Design review of a minibinder against Bacteroidales pantothenate kinase

Target, pantothenate kinase from Bacteroidales: MVSMGTGTSFVRVEGDKIQHIGGIGVGGGTLQGLSRLLLKTQDIHRIAEMGAKGDITNINLQIQDICNKPLPDLPLDATASNFGKADGNASVEDIAIGIIHMVLQSIGQAAYLASLNSTITDFVLIGNLTQLPQCRPIFSRMEEMYRVRFIIPSHAEYCTAIGAALTHTANQ

Starting binder: SDEPFVRIIYVLMKEKGDKVREYLREKATLEEAKLYYIVLESLYEQFKEDEEYKEGLELAMDIVKEVIEEKEQ

Every structure and outcome here was computed, and none was measured.

Step 1 combined F5L in the binder's first helix with Y36D in its second, and was expected to strengthen the complex. Phe5 had touched the target's Val124, Ile126, Pro153 and Cys159, whereas Leu5 kept only Pro153. Asp36 retained tyrosine's contact with target Ile162, hydrogen-bonded to its backbone and reached Ala161. Neither change could be credited alone, but the pair became the template.

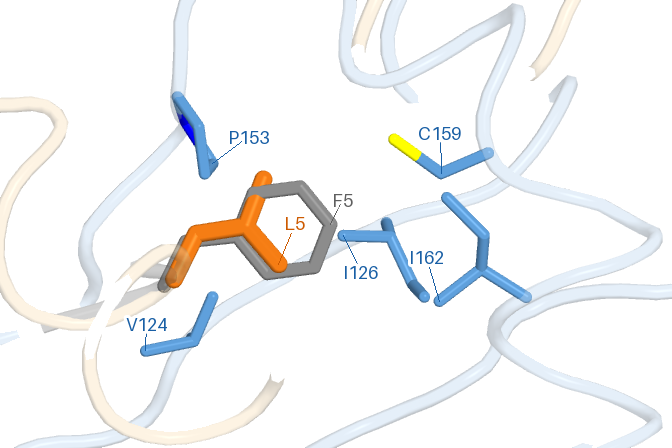
F5L beside target Val124, Ile126, Pro153, Cys159 and Ile162, with the old side chain gray, the new one orange and the target's residues blue. The close-ups each come from a single predicted structure, whose polar contacts are dashed; the text goes by what most predictions agree on, which may be fewer bonds.

In step 2, grafting I8D onto the template greatly loosened its predicted grip. Ile8, in the first helix, had nestled among the target's Met1, Val13, Val124 and Leu166, and with aspartate there no reliable pose emerged. Burying a charge among these nonpolar side chains was probably too costly.

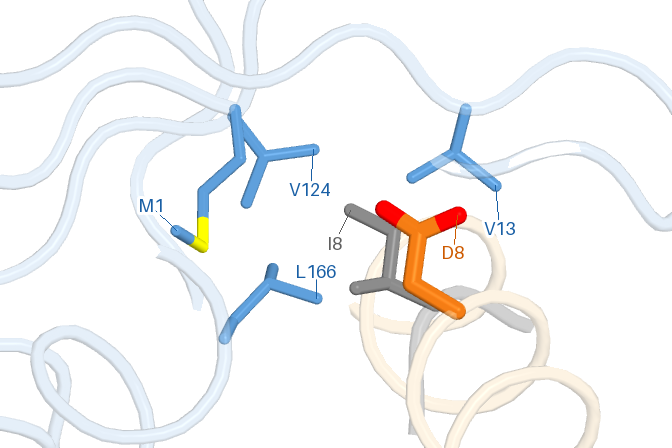
I8D laid onto the template's pose, near target Met1, Val13, Val124 and Leu166.

Step 3 brought K14N, A28I and D36M, which sharply reduced predicted binding. In the template, first-helix Lys14 formed a salt bridge with target Asp16, loop residue Ala28 grazed target Ala161, and Asp36 bonded to the Ile162 backbone. The variant could not be placed with confidence, so lost polar contacts and crowding by isoleucine both remained possible causes.

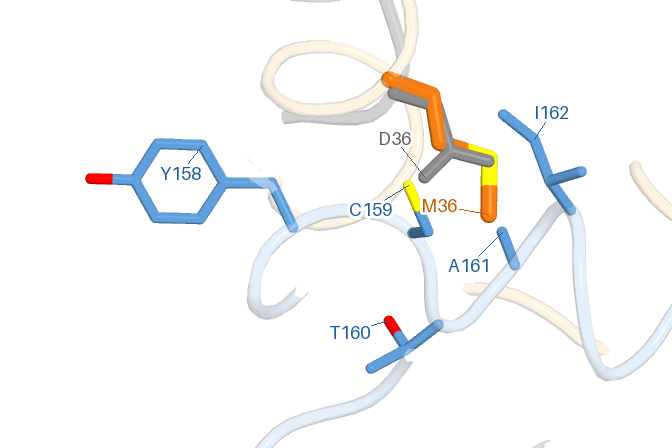
D36M laid onto the template's pose, near target Tyr158 through Ile162.

V20K, D36Y and S42Y, in step 4, were expected to weaken the complex severely, and again left the pose uncertain. Binder Val20 had brushed the target's Ala165 and Thr169, and binder Ser42 its His155. Since the starting design had accommodated Tyr36, the new charge at 20 or the bulk at 42 seemed likelier culprits, though neither was isolated.

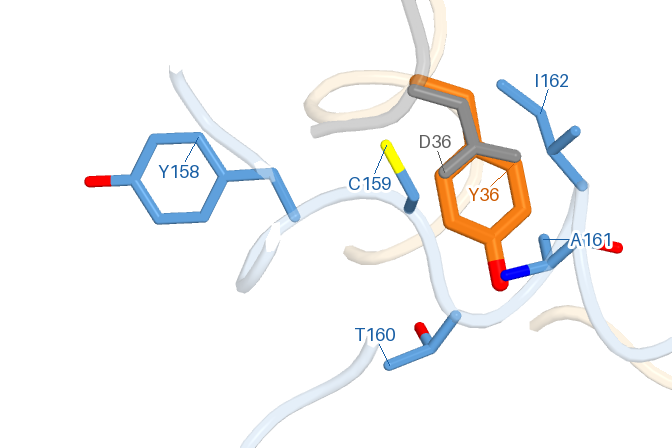
D36Y laid onto the template's pose, near target Tyr158 through Ile162.

Step 5 grafted on D36F alone and greatly improved the predicted grip. Phe36 gave up aspartate's hydrogen bond and Ala161 contact but lay against target Ile162. Binder Leu12 also reached Ile162 as Leu40 left it, and binder Ile38 met target Tyr158. Covering Ile162 with a nonpolar ring was apparently worth more than the bond. This became the template.

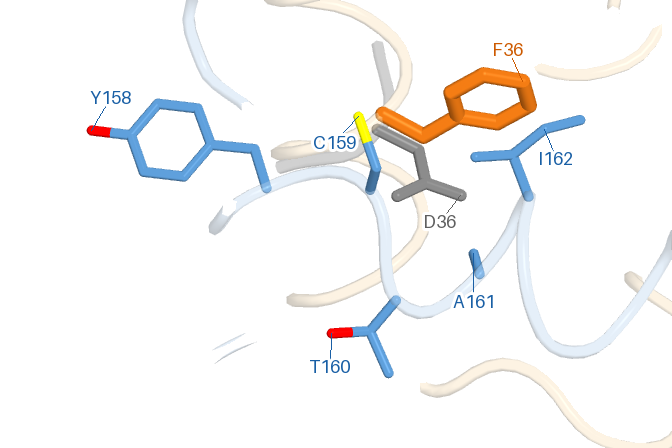
D36F beside target Tyr158 through Ile162.

In step 6, the first-helix changes D2H and K19V cut predicted binding heavily. Asp2 had hydrogen-bonded to both the side chain and backbone of target Ser154, but His2 kept only the backbone bond. Val19 sat more firmly on target Thr169 than lysine had. The lost bond was a plausible cause, though the valine could not be cleared.

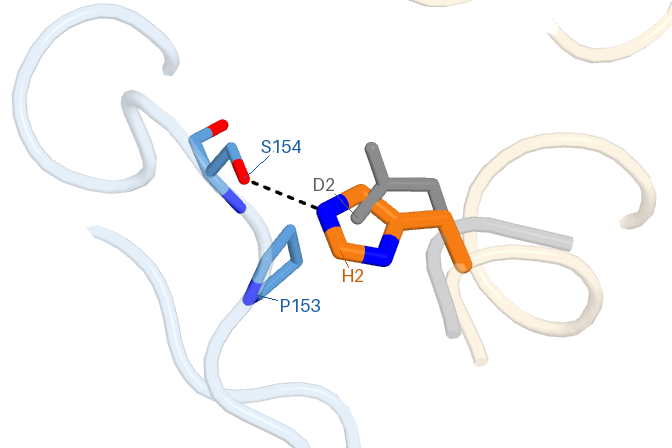
D2H beside target Pro153 and Ser154.

Step 7, L35K in the second helix, was expected to strengthen the complex. Leucine and lysine both rested on target Tyr158, so the contacts did not explain the gain. Perhaps this site suited a chain that could lie along the ring while offering a polar tip to water. Lys35 joined the template.

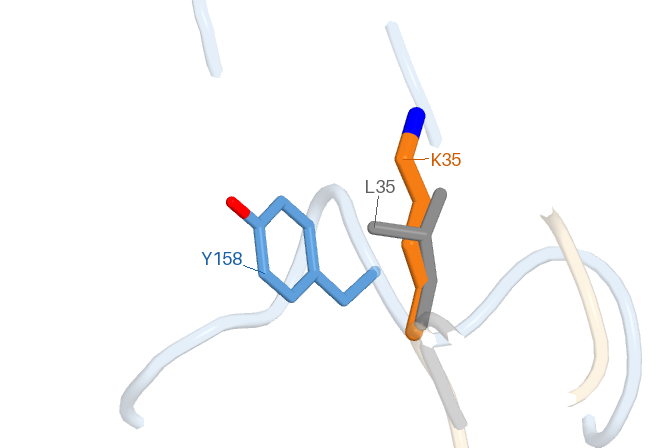
L35K beside target Tyr158.

Grafting on K35E in step 8 left the predicted grip about the same. Glu35 still leaned on Tyr158, with a few added nonpolar contacts elsewhere. The sign of the charge therefore seemed to matter little, and the template kept lysine.

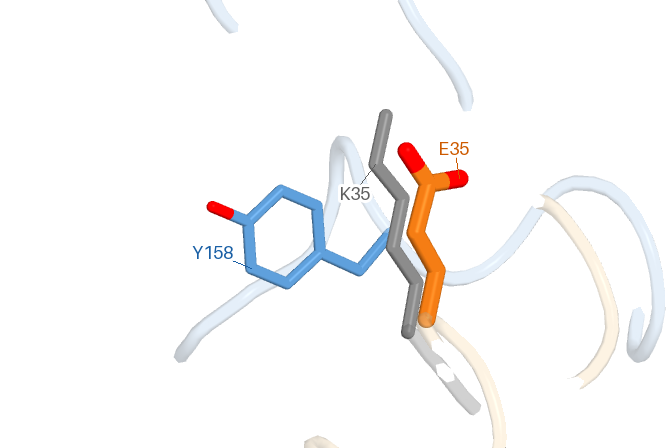
K35E beside target Tyr158.

In step 9, I8M, L12M and K19E, all in the first helix, scarcely altered predicted binding. Met8 kept isoleucine's partners and also touched target Leu166. Met12 held Leu166 but traded the target's Ile18 and Ile162 for Ala165, while Glu19, like lysine, only skimmed Thr169. The patch appeared to tolerate flexible nonpolar replacements, but none was carried forward.

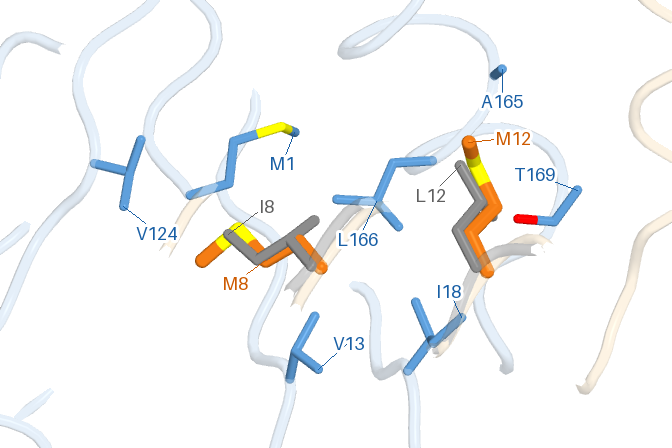
I8M and L12M among target Met1, Val13, Ile18, Val124, Ala165, Leu166 and Thr169.

Step 10 paired L24Q with K35R and was expected to weaken the complex greatly. Arg35 stayed on target Tyr158, and first-helix Gln24 touched target Ala161 as lightly as leucine had, so the contacts gave no clear reason. With two charged residues already tolerated at 35, losing nonpolar character at 24 was a reasonable but unproven suspect.

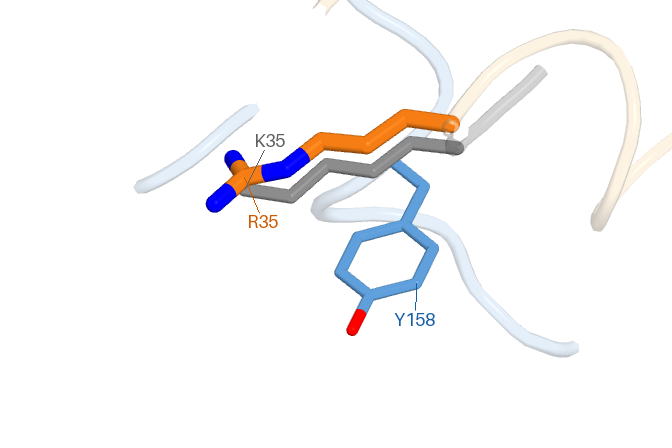
K35R beside target Tyr158.

Step 11 grafted on V6A, leaving the predicted grip essentially unchanged. Neither side chain at this first-helix position made lasting contact with the target, which probably explained the indifference. Val6 stayed.

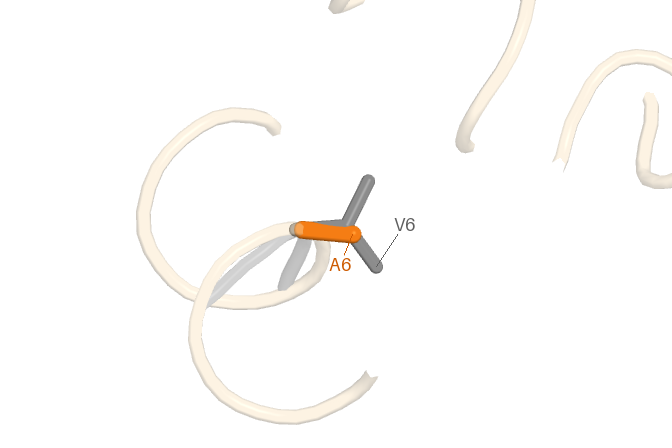
V6A, with no target residue close enough to be drawn.

L5F and L12K, in step 12, strongly reduced predicted binding. Phe5 recovered its original partners. Lys12 hydrogen-bonded to target Thr169 but left Ile162 and put a charged side chain beside the target's Ile18 and Leu166, while binder Val11 lost target Val13. The new bonds probably could not repay that burial, although reversing F5L may also have contributed.

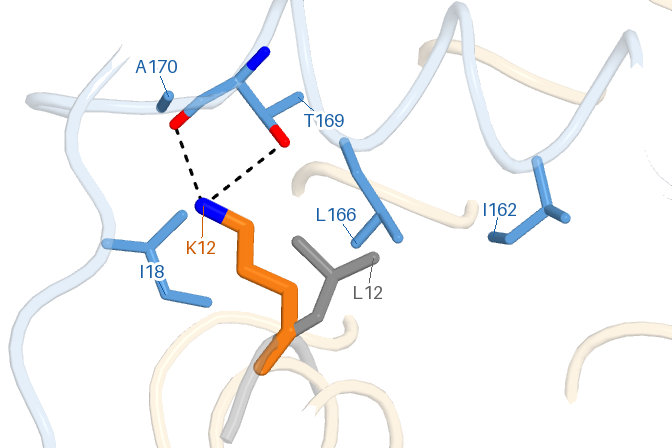
L12K among target Ile18, Ile162, Leu166, Thr169 and Ala170.

Step 13 combined L12F, K16I and F36D, which were expected to weaken the complex severely. Phe12 exchanged target Ile162 for Ala170, and first-helix Ile16 added target Ile18 to lysine's Thr169 contact. Asp36 bonded to the backbone of target Ala161 and Ile162, while binder Ile38 lost Tyr158. Undoing step 5 likely explained much of the drop, though the other changes may have added to it.

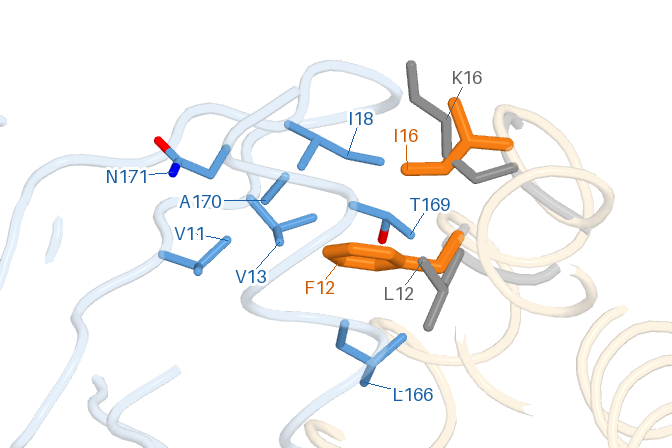
L12F and K16I near target Val11, Val13, Ile18, Leu166, Thr169, Ala170 and Asn171.

In step 14, grafting V39A into the second helix made little difference to the predicted grip. Val39 had touched the target's Tyr158 and Cys159. Ala39 met His155 instead, and binder Phe36 picked up Cys159, perhaps compensating. The template kept valine.

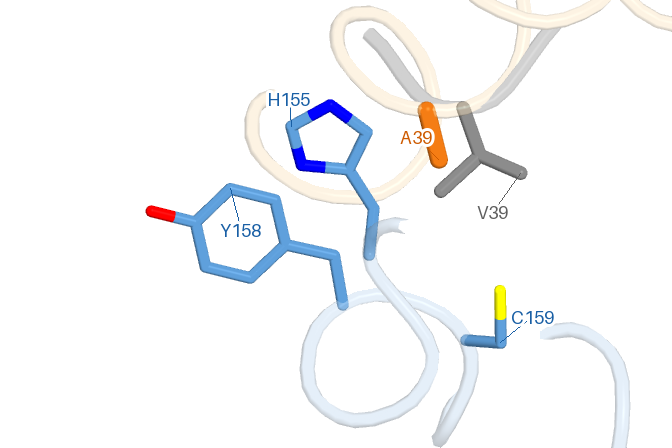
V39A beside target His155, Tyr158 and Cys159.

Step 15, K16F, reduced predicted binding. The ring kept lysine's contact with target Thr169 and added Ile18, but binder Ile8 shifted from target Met1 toward Leu166. Extra bulk may have nudged the first helix out of place, though the contacts did not settle this. Lys16 stayed.

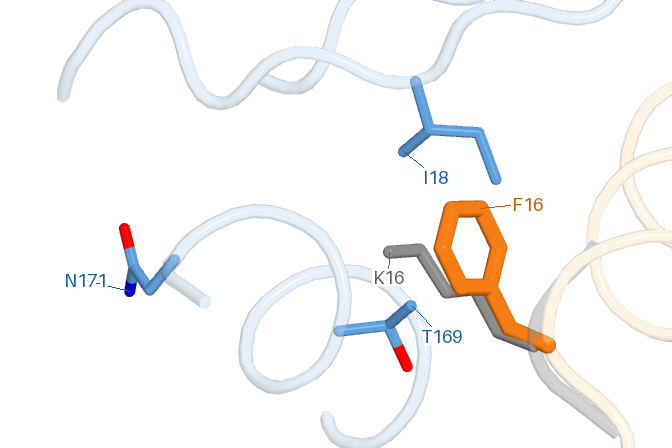
K16F beside target Ile18, Thr169 and Asn171.

Step 16 introduced Y23F, L24F and L59K, and was expected to strengthen the complex. Phe23 kept tyrosine's contacts with the target's Ala164, Ala165 and His168. Where Leu24 had only grazed Ala161, Phe24 spread over the target's Ala161, Ile162 and Ala165. Position 59, in the third helix, stayed off the interface. Fuller coverage by Phe24 was the likeliest explanation, though it was not tested alone. All three were kept.

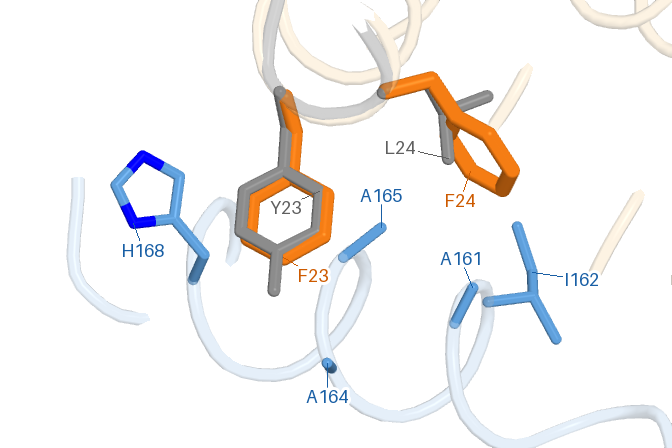
Y23F and L24F against target Ala161, Ile162, Ala164, Ala165 and His168.

That design was the best overall, with a confidently modelled interface and predicted binding far better than the start. It carried F5L, Y23F, L24F, L35K, Y36F and L59K.

Final binder: SDEPLVRIIYVLMKEKGDKVREFFREKATLEEAKKFYIVLESLYEQFKEDEEYKEGLEKAMDIVKEVIEEKEQ

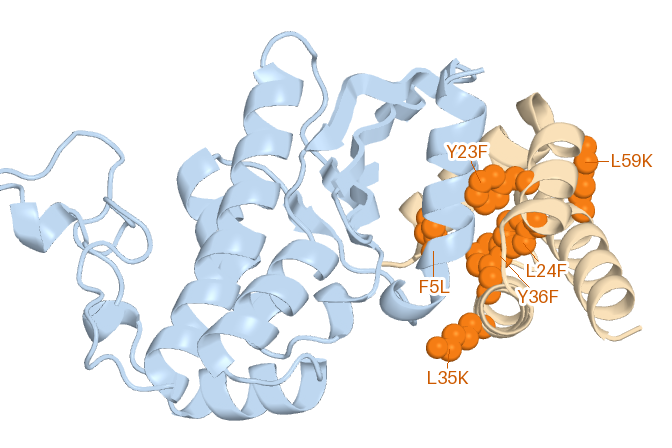
The whole final complex, with the target pale blue, the binder pale orange and side chains that differ from the start as orange spheres.

For this target, the predictions favored nonpolar coverage of the helix running from Tyr158 to Thr169. Phenylalanine at binder position 36, against target Ile162, had the clearest support, and the best design added phenylalanines at 23 and 24 over the neighboring alanines. Binder positions 8 and 12 suited isoleucine and leucine, or methionine, facing the patch around target Val13, Val124 and Leu166. At binder position 35, lysine or glutamate was preferred to leucine against Tyr158. The best design also retained Asp2 bonding to target Ser154, Lys14 pairing with target Asp16, and Lys16 on target Thr169, while binder positions 6 and 39 tolerated alanine.

The predictions argued against aspartate at 8 or 36 and phenylalanine at 16. Less certainly, because other changes came with them, they disfavored lysine at 12 or 20, glutamine at 24 and histidine at 2. Added hydrogen bonds did not appear to make up for lost nonpolar packing.